The target is 2-aminomuconate deaminase from Pseudomonas (the sequence may be one domain of it): MKNDPIQRCFSAAKWEKAGGYCRALRAGNIIVTSGTVAFDEDGNPYAPNDVYLQTRRCLEIIEAALQQLGTDRTRIIATRMYTTNVNWWPEIAKAHKAFFDGCEPTTMLLGVCALIGPEYLVEIEAQAQAATP
The starting binder, a nanobody numbered sequentially along the chain shown: QVKLQQSGGGLVQPGGSLRLSCAASESISSFIRLGWYRQAPGNQRELVATIFDDGITSYADSVKGRFTISRDNAKNTVYLQMNNLEPGDTAVYYCNLIRFDKYSPLLIYWGQGTQVTVSS

This is the structural model for those sequences.
Amino acid sequence: MKNDPIQRCFSAAKWEKAGGYCRALRAGNIIVTSGTVAFDEDGNPYAPNDVYLQTRRCLEIIEAALQQLGTDRTRIIATRMYTTNVNWWPEIAKAHKAFFDGCEPTTMLLGVCALIGPEYLVEIEAQAQAATP
Amino acid sequence: QVKLQQSGGGLVQPGGSLRLSCAASESISSFIRLGWYRQAPGNQRELVATIFDDGITSYADSVKGRFTISRDNAKNTVYLQMNNLEPGDTAVYYCNLIRFDKYSPLLIYWGQGTQVTVSS
């Protein structure tokens, strides 16, 4: 059992257990995350009216999951960002830029009609490539 | 510790104007985002206007064209010019400053709040 090539990590979000998914998954040197909204330490919505703070929080949750799986933001190769209003792009881009300054991934920002709850303004997924041991 | 001192609120008739000020105890050029929130009784705080370190601004739809955020780095002060005020603009207004240090946690600072009342 110890040679399973797939590692999973989980967070405080209660929906992971209820929905049958993990925060991030490592298969070899490839790590992918679930779509991540801004939740606080108790799993409640974070900063519900501030998309800059939510974008930063999504990225922090993602990096914490990567760190549990042996890497960090410097190995993220792609982010995909979904927002309920594309006109917020300056706030979203500023948070993304501040987070990734010096280790910029590829990215995408799309408008969607809704996220899982009205408090969430942005959702982010990421893919990383960990360094070979 | 950064301290924020707000001023400039008050009572105004519909269609009137006010300018809110938020003075910081140290240089505001070190902050990545300066902004204003407002909170009406019984509601959550809502983001009203922001200005980034490179001058890019953003506004809530409800205030676009009427409110203007600006800053004076020499005076360490961020401003909110509010024109053509409506009763729906009645709220406590809070300035909000965000400092980012790549090697430290995100630091968020709030002013004490300034009441704005637009008579109905």
Structures and outcomes alike come from computation, so every change in binding described below is a prediction, not a measurement.

Here F52Y + D53G is examined, both in CDR2. In the starting design, which is the first template, the binder's Phe52 packs against Tyr52, Glu91 and Lys94 on the target's helices, and its Asp53 forms a salt bridge with the target's Lys94. Binding to the target is predicted to be strongly diminished by the pair, so the template stays as it is. The model offers no reliable placement for the variant. Replacing Asp53 with Gly removes a negative charge facing a lysine, which probably hurts, but the two mutations can't be separated here.

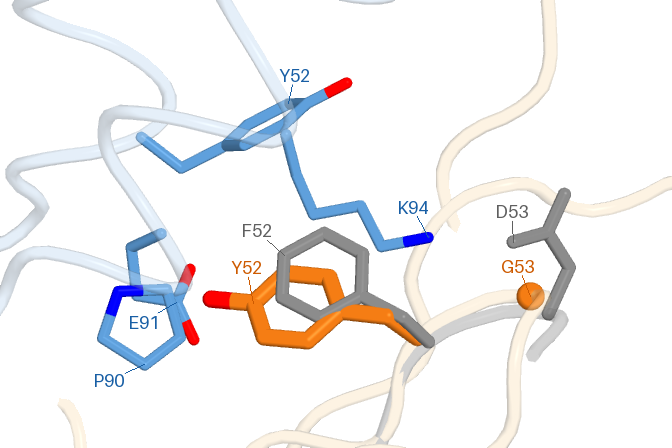
Close-up of F52Y + D53G laid onto the earlier design's pose, with the old side chains in gray, the new ones in orange and the target's Tyr52, Pro90, Glu91 and Lys94 in blue. Here and below, any dashes link polar atoms that lie close in one sampled model; the discussion ignores those that don't recur across predictions.

Next is F52I + I98D. Phe52 has the contacts just described, while Ile98, in CDR3, packs on the target's Tyr52 and Leu53. Engineered into the template, the F52I + I98D pair is predicted to loosen binding to the target, and it is not kept. Again there is no dependable pose to read contacts from. The likely problem at 98 is a charged Asp put where a greasy side chain was resting on Tyr52 and Leu53, though F52I may share the blame.

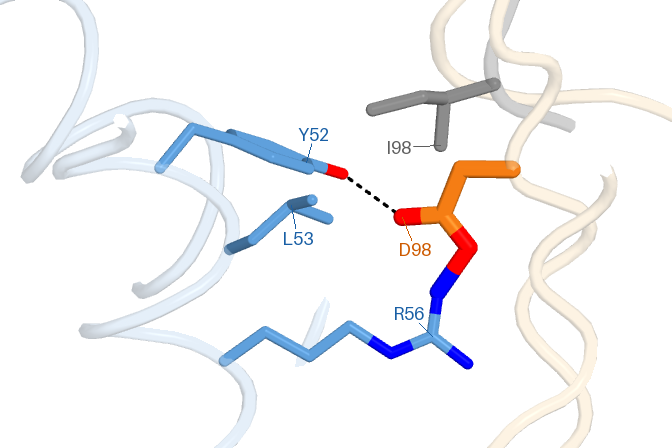
Close-up of I98D, with the target's Tyr52, Leu53 and Arg56.

Now F52L on its own, still against the starting design, where Phe52 touches the target's Tyr52, Glu91 and Lys94. Once this variant is considered, binding is expected to decrease relative to the template, so Phe52 stays. The variant's pose is too uncertain to interpret. Leu is also hydrophobic, so the contacts don't really explain the loss.

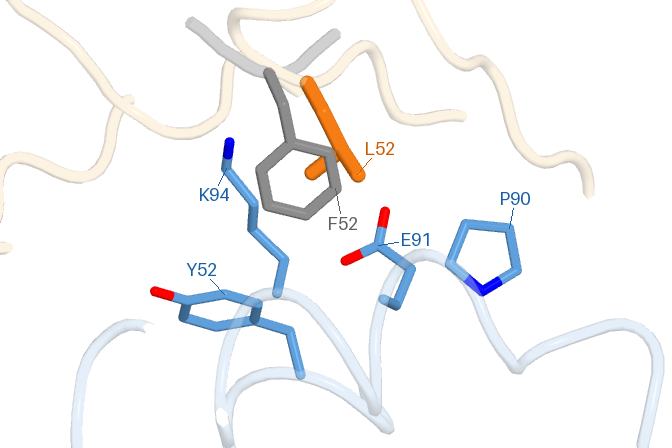
Close-up of F52L, with the target's Tyr52, Pro90, Glu91 and Lys94.

F52V takes the same Phe, with the same three target contacts, down to a smaller side chain. The effect on target engagement is predicted to be a large reduction relative to the template, which is left unchanged. No trustworthy pose comes out of the modelling. Val is shorter than either Phe or Leu, so it may simply leave more of the surface around Glu91 and Lys94 uncovered.

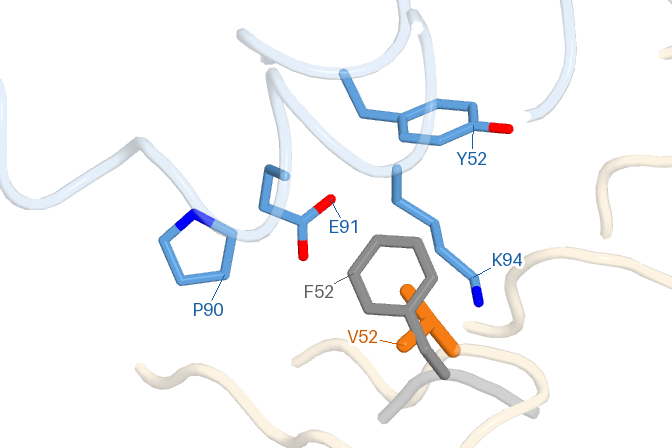
Close-up of F52V, with the target's Tyr52, Pro90, Glu91 and Lys94.

R33V moves to CDR1. The binder's Arg33 forms salt bridges with the target's Asp50 and Glu91 and also packs on its Tyr52. Carrying R33V, the complex is predicted to be far less stable than the template, and Arg33 stays. The model can't place the variant with confidence. The inference is fairly plain, though: Val has no charge to offer two acidic residues.

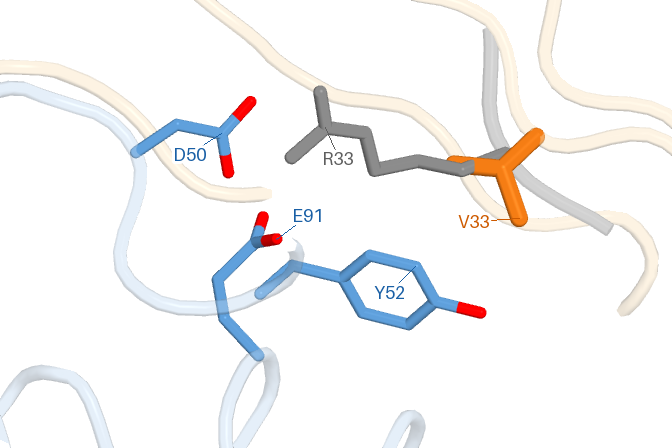
Close-up of R33V laid onto the earlier design's pose, with the target's Asp50, Tyr52 and Glu91.

Here F52H is examined, swapping the Phe that sits on the target's Tyr52, Glu91 and Lys94 for a ring that is more polar. Binding to the target is predicted to be diminished by it, and the template doesn't change. There is no firm pose for His52. A likely reason is that His gives up some of the hydrophobic character of Phe at this spot.

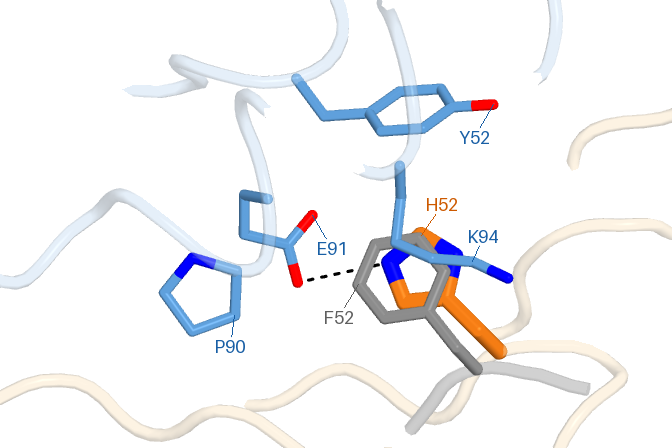
Close-up of F52H, with the target's Tyr52, Pro90, Glu91 and Lys94.

With I32F, the residue in question is a CDR1 Ile that only grazes the target's Tyr52 and Ala98. Engineered into the template, the mutation is predicted to loosen binding a great deal, so Ile32 is retained. The variant has no well-defined pose. Such a light contact doesn't explain so large a loss; the extra bulk of Phe may be hard to accommodate, but that is a guess.

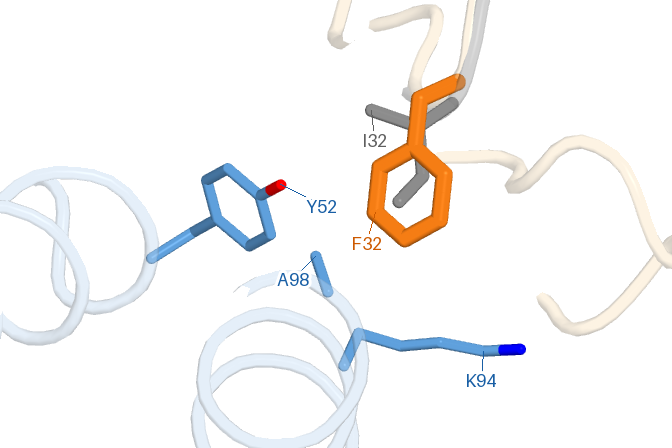
Close-up of I32F, with the target's Tyr52, Lys94 and Ala98.

F100S + S104K changes two CDR3 positions. The binder's Phe100 packs on the target's Ala98, and Ser104 has no lasting contact with the target. Once this variant is considered, binding is expected to increase greatly relative to the template, and both mutations are carried forward. Ser100 now hydrogen-bonds to the target's Arg56, while Lys104 only skims Arg56 and Arg73. Elsewhere, Ile32 packs on the target's Tyr52, and Tyr103 packs on Arg73 and hydrogen-bonds to the backbone of Asp101. The price is Arg33's packing on Tyr52, its salt bridge with Glu91, and a backbone hydrogen bond from the binder's Arg45 to Asn49. A small polar Ser can hydrogen-bond to an arginine in a way Phe can't, which may help, but nothing here separates its share from that of Lys104.

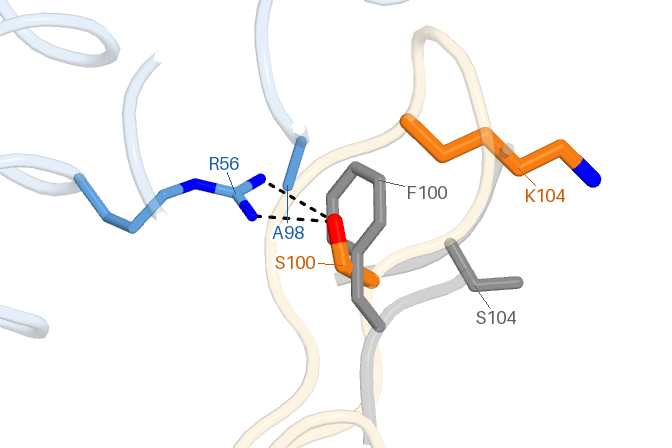
Close-up of F100S + S104K, with the target's Arg56 and Ala98.

D54Y goes into this new template. The binder's Asp54, in CDR2, forms a salt bridge with the target's Lys94. The effect on target engagement is predicted to be a large reduction relative to the template, so Asp54 stays. No confident placement is available for Tyr54. Losing a negative charge opposite Lys94 is the likely cause, even with Asp53 still next door.

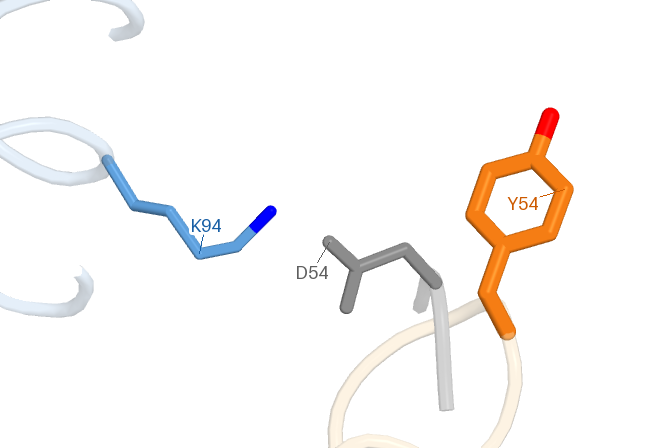
Close-up of D54Y laid onto the earlier design's pose, with the target's Lys94.

I32Y + I98L comes next. Ile32 now packs on the target's Tyr52, and Ile98 packs on Tyr52 and Leu53. Carrying both mutations, the complex is predicted to be far less stable than the template, and neither is kept. Oddly, Tyr32 gains contacts: it packs on Tyr52, Lys94 and Ala98 and hydrogen-bonds to the backbone of Lys94. Leu98 touches the same residues as Ile98 did. The one listed loss is a backbone hydrogen bond from the binder's Leu106 to the target's Glu60, which hardly seems enough to account for the result.

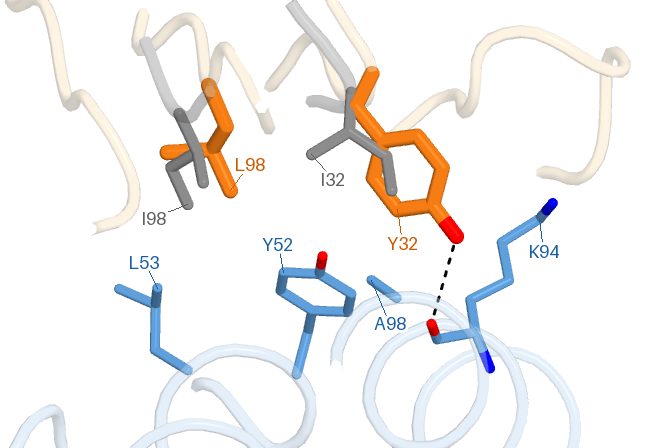
Close-up of I32Y + I98L, with the target's Tyr52, Leu53, Lys94 and Ala98.

Here F52L is examined again, this time with Ser100 and Lys104 in place. Phe52 still packs on the target's Tyr52, Glu91 and Lys94. Binding to the target is predicted to be enhanced by it, and Leu52 joins the template. It packs on Pro90, Glu91 and Lys94, Ile32 packs on Lys94, and Glu91 gains a salt bridge from Arg33 and a hydrogen bond from Thr50. Lost are Tyr103's hydrogen bond to the Asp101 backbone and its packing on Cys103, plus Leu106's backbone hydrogen bond to Glu60. The renewed charge pairing at Glu91 may be what pays for this. The same mutation is predicted to hurt in the starting design, so its value depends on the surroundings.

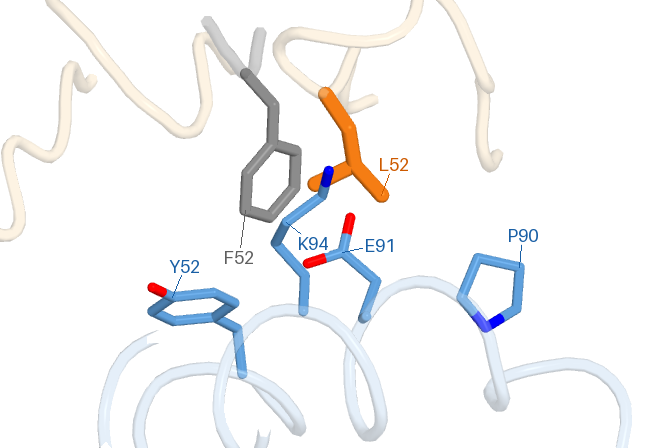
Close-up of F52L in the updated template, with the target's Tyr52, Pro90, Glu91 and Lys94.

I98L is now tried alone, replacing the Ile that packs on the target's Tyr52 and Leu53. Engineered into the template, it is predicted to tighten binding to the target, so Leu98 is carried forward. Leu98 packs on the same two residues, and the binder's Ile108 loses its packing on Leu53. The contacts don't explain the gain; Ile and Leu are equally hydrophobic in broad terms and differ mainly in shape.

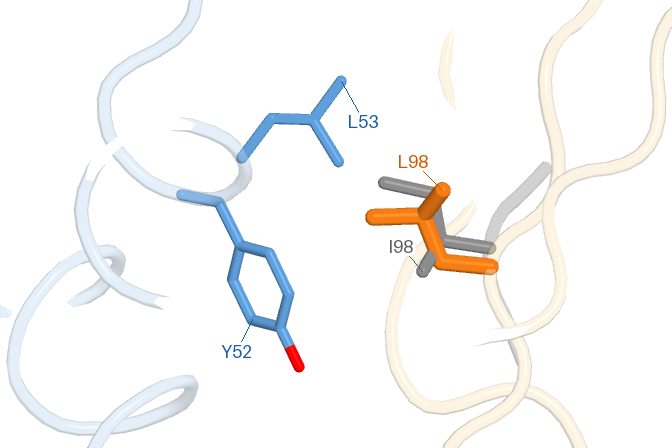
Close-up of I98L, with the target's Tyr52 and Leu53.

Y103R + L106D stays in CDR3. The binder's Tyr103 packs on the target's Arg73 and Cys103, and Leu106 packs on Tyr52 and Arg56. Once this variant is considered, binding is expected to decrease sharply relative to the template, which keeps both original residues. Asp106 does form a salt bridge with Arg56, the backbone of the binder's Asp101 hydrogen-bonds to Arg56, and Ile108 packs on Leu53. But Arg103 has no lasting contact, and Ser100 loses its hydrogen bond to Arg56. Putting an Arg near the target's Arg73 probably invites charge repulsion, though the pair can't be untangled.

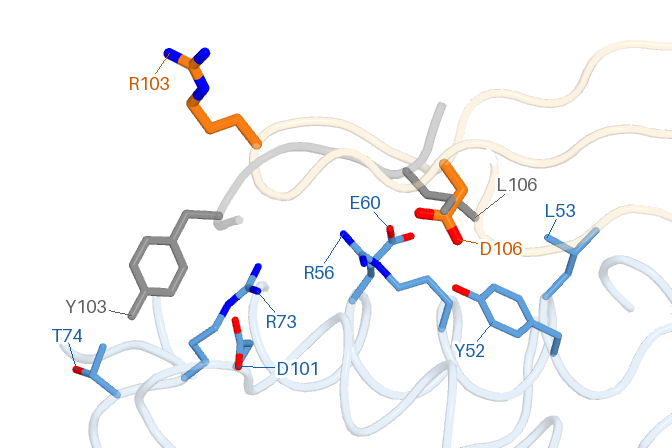
Close-up of Y103R + L106D, with the target's Tyr52, Leu53, Arg56, Glu60, Arg73, Thr74 and Asp101.

L98F asks whether an aromatic ring suits the position where Leu98 packs on the target's Tyr52 and Leu53. The effect on target engagement is predicted to be a reduction relative to the template, so Leu98 stays. Phe98 packs on the same two residues, and Arg33 even adds packing on Tyr52. The contacts don't account for the loss, though Phe's larger size may be a poor match here.

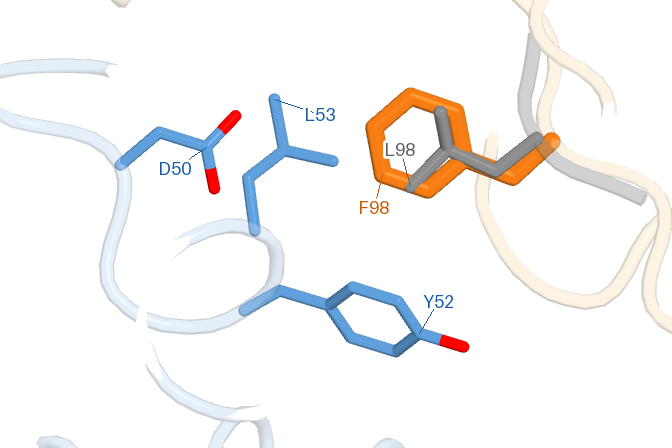
Close-up of L98F, with the target's Asp50, Tyr52 and Leu53.

L106H replaces the Leu that packs on the target's Tyr52 and Arg56. Carrying it, the complex is predicted to be far less stable than the template, and Leu106 is kept. His106 packs on Leu53 and Arg56 instead. The backbones of the binder's Asp101 and Lys102 pick up hydrogen bonds to Arg56, with Lys102's also reaching Arg73, while Ser100 loses its own to Arg56. A more polar side chain that no longer packs on Tyr52 is the likely weakness.

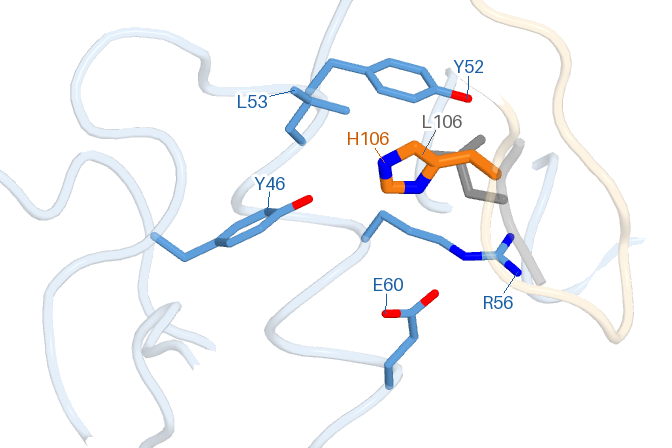
Close-up of L106H, with the target's Tyr46, Tyr52, Leu53, Arg56 and Glu60.

That leaves the template with F52L + I98L + F100S + S104K as the best design overall, with predicted binding far better than the starting nanobody's: QVKLQQSGGGLVQPGGSLRLSCAASESISSFIRLGWYRQAPGNQRELVATILDDGITSYADSVKGRFTISRDNAKNTVYLQMNNLEPGDTAVYYCNLLRSDKYKPLLIYWGQGTQVTVSS

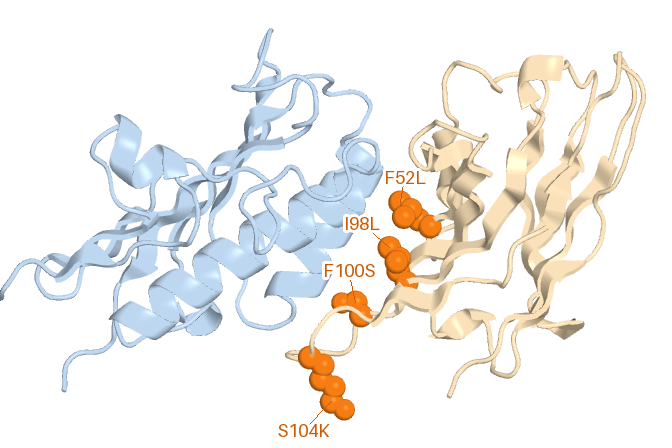
The whole final complex, with the target in pale blue, the binder in pale orange and the side chains that differ from the start as orange spheres.

So what does this target want from a binder? The predictions favor matching its charges first. Keep Arg33 for the target's Asp50 and Glu91, and keep Asp54 for Lys94. Asp53 also pairs with Lys94, but it is only tested alongside F52Y, so its own weight is less certain.

Next, keep the hydrophobic contacts well fitted. Position 98 favors Leu over Ile or Phe against Tyr52 and Leu53, and Asp looks like a poor choice, though it is only seen together with F52I. Position 106 favors Leu on Tyr52 and Arg56: His costs a lot alone, and Asp does badly in a pair. Position 52 favors Leu, but only once Ser100 and Lys104 are present; in the starting design, Phe is preferred. Leave Ile32 alone, since Phe is costly there and Tyr fares badly alongside I98L, for reasons the contacts don't show.

Around Arg56, Ser100 with Lys104 is favored as a pair, with no way to rank the two. Tyr103 is worth keeping on Arg73, and a positive charge there is best avoided, with the caveat that Y103R is only tried with L106D. More generally, don't judge a mutation by its contact count: several variants here gain contacts and are still predicted to bind worse.